# Reshaping a minibinder for a bacterial EthD domain protein

The target is a bacterial EthD domain-containing protein. Its binding site combines a stretch of helical surface with neighbouring strands and loops, and the binder is a helical miniprotein of 66 residues.

Target sequence: MTVYRLTVLYGHPKDPKAFDEYYETVHLPLARKMEGFTGWTIGKCEPLVAGDVPPYYMVVGLYAETRERIEEILATPAGQAAVADVPNFATGGAWFTYHEEKVEVPLTLG

Starting binder: DKREQAYFYLQIFKIFRSIFARLGRSPELLDALDEIIDEAARDIDAGEFDAERFQALFDRAVEKYQ

The predicted pose of the binder on its target:
């Protein structure tokens, strides 16, 4: 079984508190106007060794059945607005990439 | 850094140009976006990039063409 995912990787921002506040209070309300994703995950990166700095600050996954479905959602006015907002807060940069994921073990978080 | 942020906007315009091409949007839209991308790149090189201006150009092209 496979799914398709758009991955967004955010670099370490100059001001993490400002990043977090803007993301939660401005960016997510804009982004949540996008409809049709079958999954949406957001995770702050943590190091494997205490005290290390991981290469990225935050990772986001946006899921759909196909790349075309993700691209259709991004092409809507809501999708365009969401992507256009990223430079307003991503002071450490952001990287976007698609990939097909082979599901080895399904998520069962409830 | 204003220059890094300007290149970020340019990357976003290129992402949408690619998405619209794959979705089969009109040649007129794709041509308009190519002009916007070329002009934005020149303005970045000249230190004259205005994000609001280029976002408005992008939005108008998307509205005008299908």
């Amino acid at each position: 079984m496979t799914v398709y995912r758009l991955t967004v990787l955010y670099g370490h921002p100059k001001d993490p508190k400002a990043f977090d506040e803007y993301y939660e209070t401005v960016h997510l309300p804009l982004a949540r106007k996008m409809e049709g994703f079958t999954g949406w995950t957001i995770g702050k990166c943590e190091p494997l060794v205490a005290g290390d700095v991981p290469p990225y600050y935050m990772v986001v996954g946006l899921y759909a059945e196909t790349r075309e479905r993700i691209e259709e959602i991004l092409a809507t006015p809501a999708g365009q607005a969401a992507v256009a907002d990223v430079p307003n807060f991503a002071t450490g940069g952001a990287w976007f990439t698609y990939h097909e994921e082979k599901v080895e073990v399904p998520l069962t978080l409830g | 850094d204003k220059r890094e942020q300007a290149y970020f906007y340019l990357q976003i315009f290129k992402i949408f140009r690619s998405i619209f091409a794959r979705l089969g949007r009109s040649p007129e839209l794709l041509d308009a976006l190519d002009e916007i991308i070329d002009e934005a790149a020149r303005d970045i090189d000249a230190g004259e990039f205005d994000a609001e201006r280029f976002q408005a150009l992008f939005d108008r092209a998307v509205e005008k063409y299908q």

All structures and binding effects described here are computed predictions, not laboratory measurements.

The binder's first helix lies across the site. At one end, its Gln5, Phe8, Tyr9 and Ile12 gather around target Pro87. Further along, binder Phe16, Ile19 and Phe20 cover a patch around target Leu74 and Ala75, while binder Arg22 and Leu23 meet a charged edge around target Glu71.

Each candidate is built from and compared with the reference, the best design so far. Substitutions always refer to the binder.

## Phe8Leu and Ile19Val

With Phe8Leu and Ile19Val, the modelled interface improves. Leucine keeps the ring's nonpolar contacts with target Val86, Pro87 and Ala94, though not Ala90. The shorter valine still meets target Glu71 but no longer reaches Leu74, and binder Ile15 gains contact with target Phe96. Less bulk may let the helix settle better, but neither substitution can be credited alone. Both carry forward.

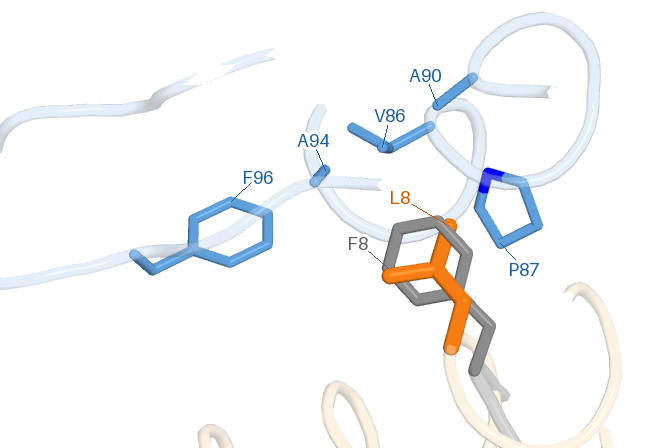
Phe8Leu, with the old side chain in gray, the new one in orange, and target Val86, Pro87, Ala90, Ala94 and Phe96 in blue. In every panel, a dashed line is a polar contact in that particular model; the text counts only contacts that most of the models share.

## Ile15Met and Val19Ile

Adding Ile15Met and reverting position 19 through Val19Ile is predicted to be helpful. Methionine keeps the contact with target Phe96, and its flexible chain may fit that ring better. Restored Ile19 again spans target Glu71 and Leu74. This candidate becomes the reference.

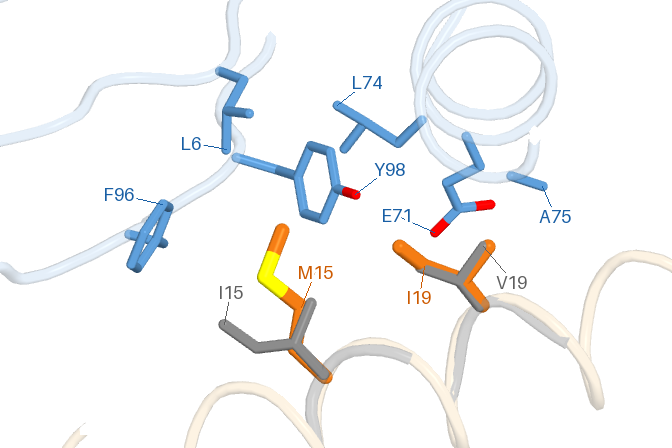
Ile15Met and Val19Ile near target Glu71, Leu74 and Phe96.

## Leu8Ile and Met15Phe

Leu8Ile with Met15Phe makes the modelled interface deteriorate. Phenylalanine reaches beyond target Phe96 to Leu6, Leu74 and Tyr98. Isoleucine stays beside target Pro87 but trades Val86 and Ala94 for Ala90 and Gly93. Wider contact at one position may not make up for a poorer fit at the other, or the ring may itself be too bulky. The reference stands.

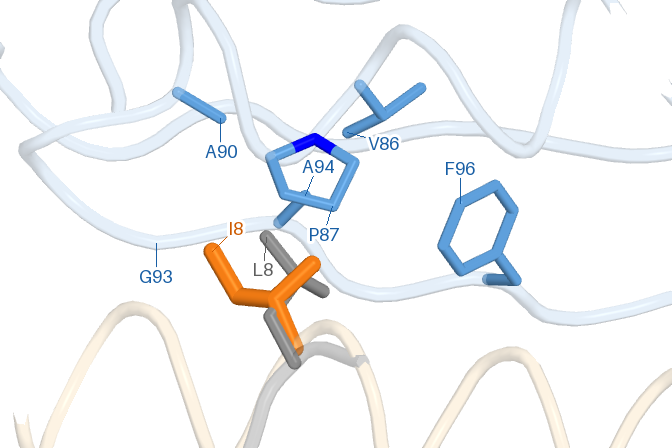
Leu8Ile beside target Val86, Pro87, Ala90, Gly93 and Ala94.

## Leu8Glu and Val62Leu

The pairing of Leu8Glu and Val62Leu is predicted to be harmful. Glutamate meets target Pro87 and Ala90 but gives up Val86 and Ala94, and its charge probably suits this nonpolar patch poorly. Position 62, in the binder's third helix, only grazes target Gln80 before and after. Neither change is kept.

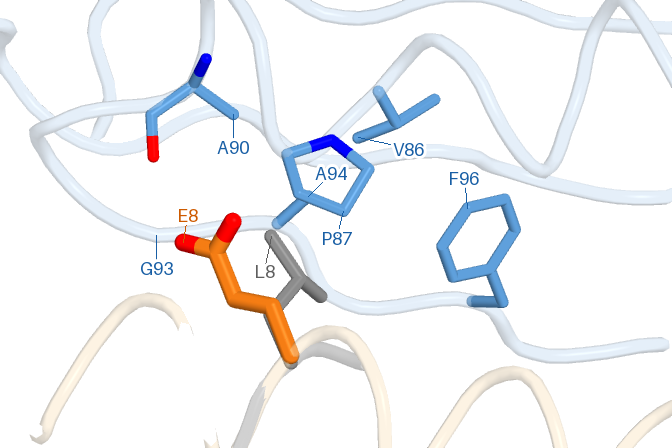
Leu8Glu with target Val86, Pro87, Ala90 and Ala94.

## Leu57Ala and Gln66Ser

Leu57Ala and Gln66Ser are predicted to be harmless, with no real gain. One lies in the binder's third helix and the other at its tail, and neither position engages the target consistently in either form. The reference is retained.

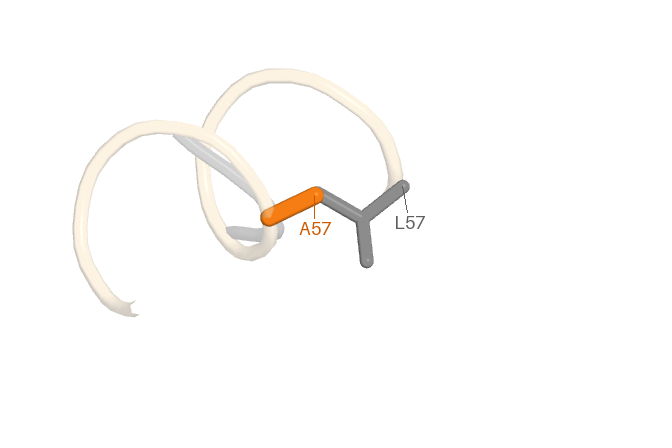
Leu57Ala, with no target residue close enough to draw.

## Leu8Ala and Ile12Tyr

When Leu8Ala joins Ile12Tyr, the modelled interface deteriorates sharply. Alanine leaves leucine's patch and meets only target Gly93, while tyrosine adds target Ala84 to the existing Val83 and Pro87 contacts.

The binder moves on the surface. Its Glu4 and Gln5 gain backbone hydrogen bonds, but its Phe16, Ile19 and Phe20 part from target Leu74, Glu71 and Ala75, respectively. Shrinking one side chain while enlarging another a turn away may tip the helix. The pair is dropped.

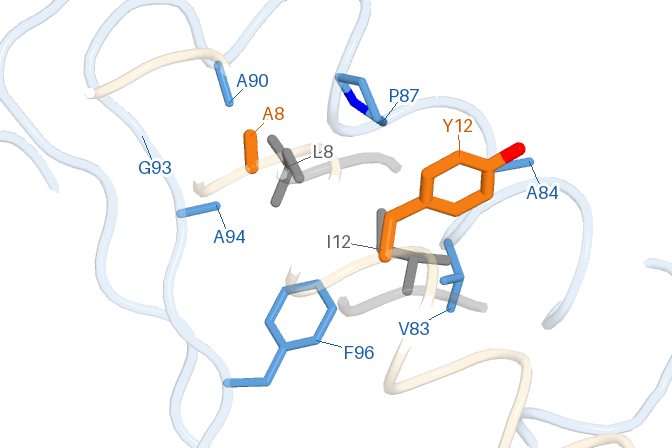
Leu8Ala and Ile12Tyr near target Val83, Ala84, Pro87 and Gly93.

## Ile19Val and Phe20Asn

Together, Ile19Val and Phe20Asn are predicted to be very harmful. Small, polar asparagine finds no lasting replacement for the ring's contact with target Ala75. Valine leaves target Glu71 and lies against Leu74, Ala75 and Gln80, and binder Gln5 loses its hydrogen bond to the target backbone at Pro87. Since valine featured in an earlier improvement, asparagine is the likelier cause. Neither carries forward.

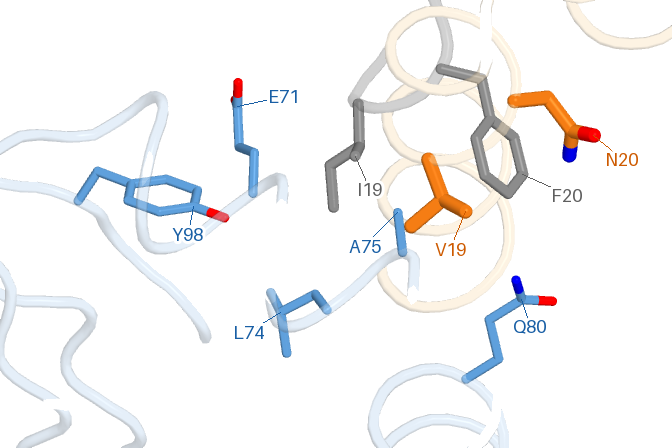
Ile19Val and Phe20Asn beside target Glu71, Leu74, Ala75 and Gln80.

## Leu8Met and Ile19Met

With Leu8Met and Ile19Met, the modelled interface deteriorates. Binder Met8 exchanges target Ala94 for Ala90 and Gly93, and binder Met19 adds target Ala75. Meanwhile, binder Phe16 loses target Leu74, and binder Arg22 no longer rests against target Glu71. The longer chains may be making contacts at their neighbours' expense. The reference holds.

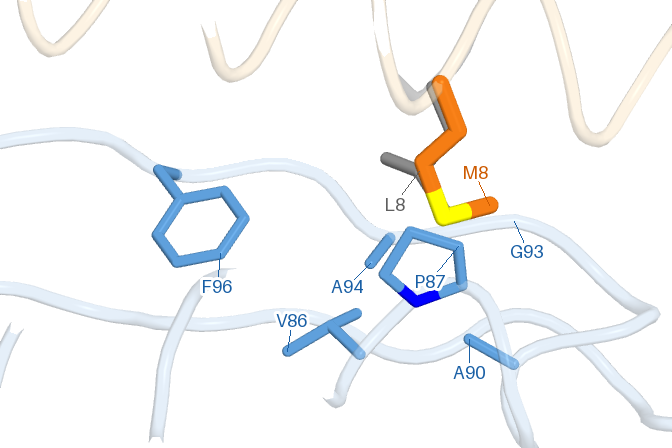
Leu8Met among target Val86, Pro87, Ala90, Gly93 and Ala94.

## Gln5Ile and Arg22Glu

Combining Gln5Ile with Arg22Glu is predicted to be harmful. Isoleucine's side chain cannot make glutamine's hydrogen bond to the backbone of target Pro87. Arginine, although close to the positive target Arg67, forms a salt bridge with target Glu71, whereas glutamate puts a like charge beside that acid. Either change could explain the result, and both are discarded.

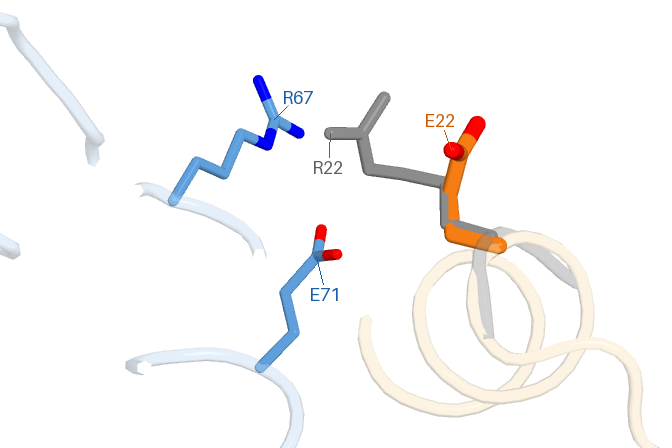
Arg22Glu with target Arg67 and Glu71.

## Leu23Tyr and Val62Gln

Leu23Tyr plus Val62Gln causes the modelled interface to deteriorate badly. Tyrosine keeps leucine's contacts with target Glu71 and Glu72, adds Ala75, and hydrogen bonds to the target backbone at Glu68 and Glu72. However, binder Gln5 loses its hydrogen bond, and binder Phe16 and Ile19 separate from target Leu74 and Glu71, respectively. Binder position 62 remains peripheral, so accommodating the ring is the more plausible cost. The reference is unchanged.

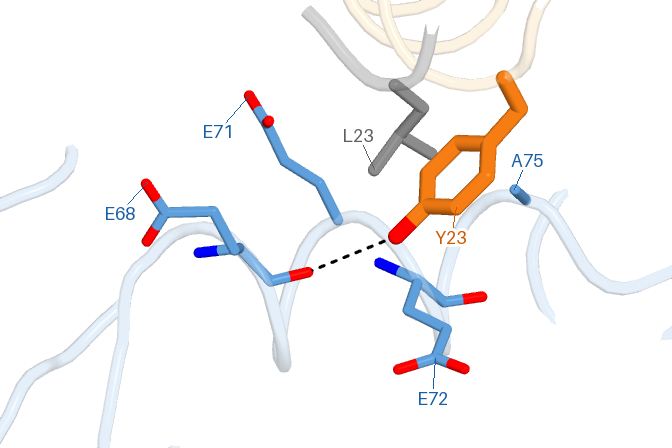
Leu23Tyr beside target Glu68, Glu71, Glu72 and Ala75.

## Phe20Arg and Leu23Tyr

The candidate carrying Phe20Arg and Leu23Tyr has a modelled interface that deteriorates severely. Arginine gives up target Ala75 and merely brushes Gln80. Tyrosine lies against target Glu72 and Ala75 but loses Glu71, and binder Phe16 again leaves target Leu74. A charged chain seems a poor replacement for the ring, though tyrosine may share the blame. Neither is adopted.

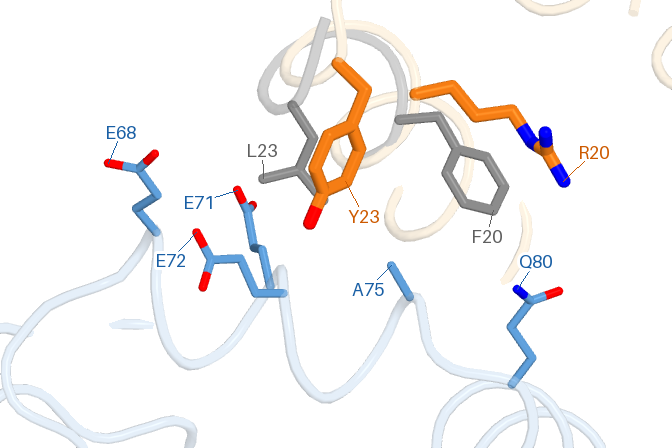
Phe20Arg and Leu23Tyr near target Glu71, Glu72, Ala75 and Gln80.

## Asp1Gly and Phe20Leu

Asp1Gly with Phe20Leu is predicted to be strongly harmful. The binder's first residue hardly engages target Lys14 either way, while leucine only skims target Ala75, where phenylalanine makes firm contact. Binder Met15 gains target Val83, yet the pair is set aside. This suggests that position 20 needs the ring's reach or shape as well as its hydrophobicity.

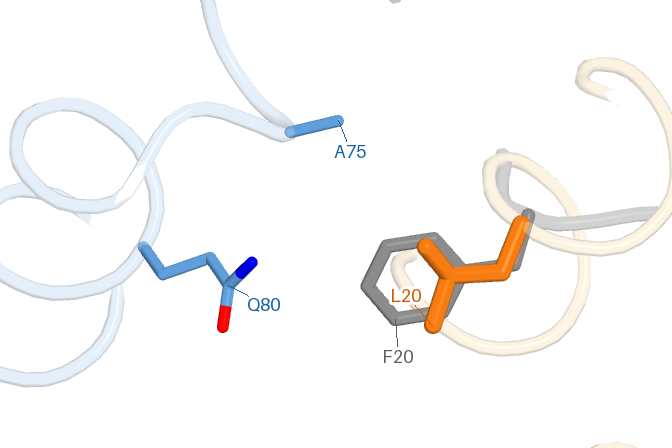
Phe20Leu with target Ala75 and Gln80.

## Leu23Val and Phe58Leu

After Leu23Val and Phe58Leu, the modelled interface deteriorates greatly. Valine meets target Ala75 instead of Glu71 and Glu72, while binder Phe20 and Phe16 lose target Ala75 and Leu74, respectively. Position 58, in the binder's third helix, loses only a faint contact with target Gln80, although a smaller residue could also alter the binder's own packing. The reference stays.

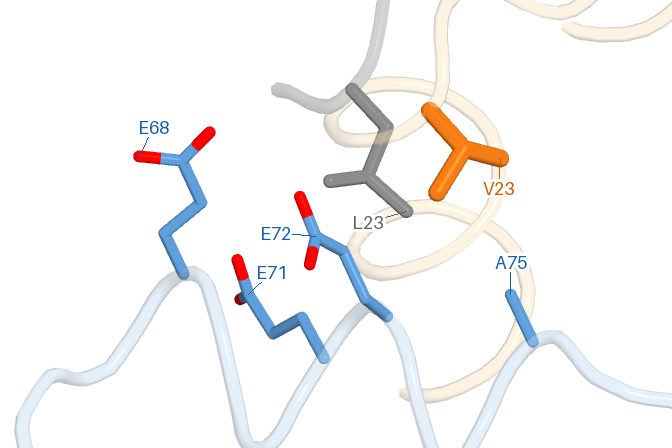
Leu23Val near target Glu68, Glu71, Glu72 and Ala75.

## Phe20Leu and Arg22Met

Phe20Leu alongside Arg22Met is predicted to be very harmful. Leucine has no stable target partner, and methionine lies against target Glu71 and Glu72 without the salt bridge. The binder repositions, losing its Gln5 hydrogen bond and the contact between its Phe16 and target Leu74. Removing both ring and charge may leave this end of the helix poorly anchored. Neither change is kept.

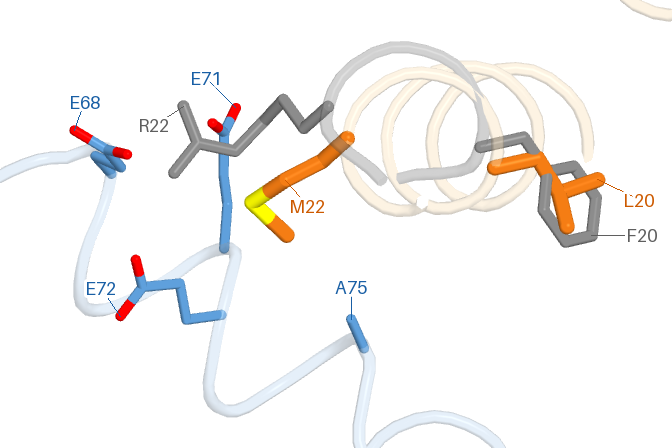
Phe20Leu and Arg22Met near target Glu71, Glu72 and Ala75, with the old binder laid onto the new pose.

## Phe16Glu and Phe20Tyr

Under Phe16Glu and Phe20Tyr, the modelled interface deteriorates steeply. Binder Phe16 nestles against target Leu74, Gln80 and Val83, whereas glutamate scarcely reaches Val83 and Ala84. Tyrosine leaves target Ala75 for a glancing contact with Gln80, and the binder settles differently. A charge facing this largely nonpolar surface is probably costly, but its effect cannot be separated from that of the added hydroxyl. The reference remains.

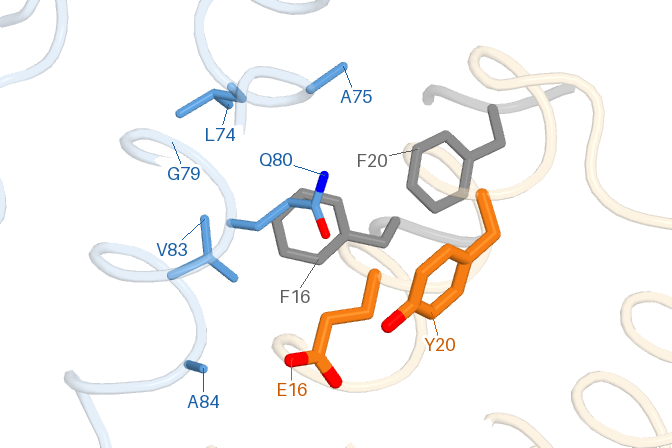
Phe16Glu and Phe20Tyr with target Leu74, Ala75, Gln80, Val83 and Ala84.

## Ala41Pro and Phe54Met

Ala41Pro and Phe54Met leave the modelled interface about the same. These positions, in the binder's second and third helices, make no sustained target contact before or after. Proline often disrupts helices, so a neutral prediction does not guarantee a stable fold. The pair is not carried forward.

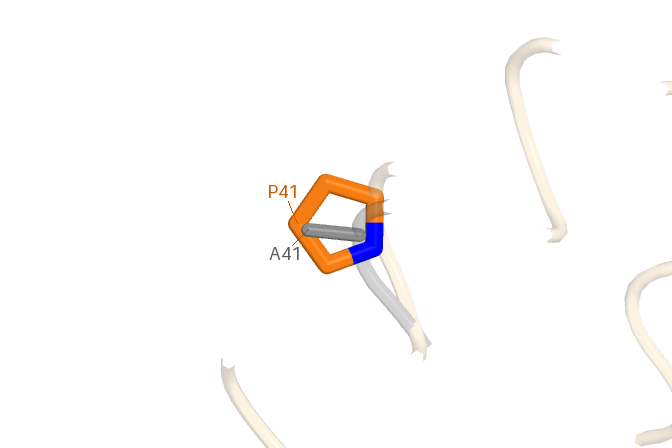
Ala41Pro, with no target residue near enough to show.

## The resulting design: Phe8Leu and Ile15Met

The best design overall is the second candidate, which differs from the start by Phe8Leu and Ile15Met. Its modelled interface improves on the original and is predicted with confidence.

Final binder: DKREQAYLYLQIFKMFRSIFARLGRSPELLDALDEIIDEAARDIDAGEFDAERFQALFDRAVEKYQ

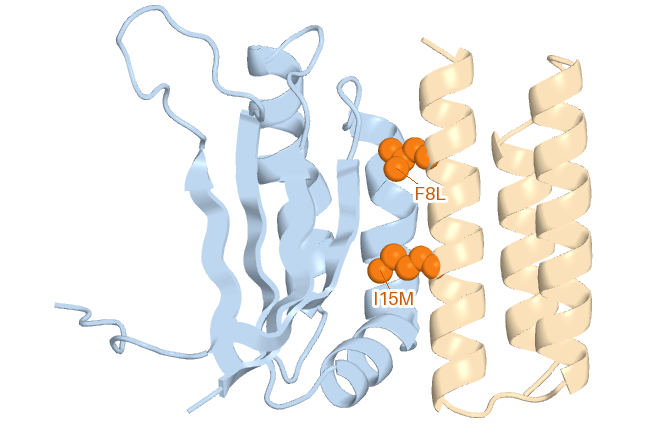
The whole final complex, with the target in pale blue, the binder in pale orange, and the Phe8Leu and Ile15Met side chains as orange spheres.

## What this target wants from a binder

The predictions favor a single helix with a closely fitted nonpolar face and a polar anchor near each end. Because the substitutions come in pairs, preferences at individual positions are inferences.

Around target Pro87, the favored binder has a hydrogen bond donor at Gln5, leucine at position 8 reaching target Val86 and Ala94, and Tyr9 and Ile12 alongside. In the middle, it sets flexible Met15 against target Phe96, aromatic Phe16 and branched Ile19 against target Leu74, and the Phe20 ring over target Ala75. At the charged edge, it pairs positive Arg22 with target Glu71 and keeps medium-sized Leu23 nearby.

The predictions argue against acidic residues at binder positions 8, 16 and 22, against tyrosine or valine at 23, and against shrinking position 8 while enlarging 12. Every candidate that replaces binder Phe20 fares far worse, while changes confined to positions away from the target make little difference. Above all, the models favor preserving the fit along the whole helix over gaining extra contacts at one spot.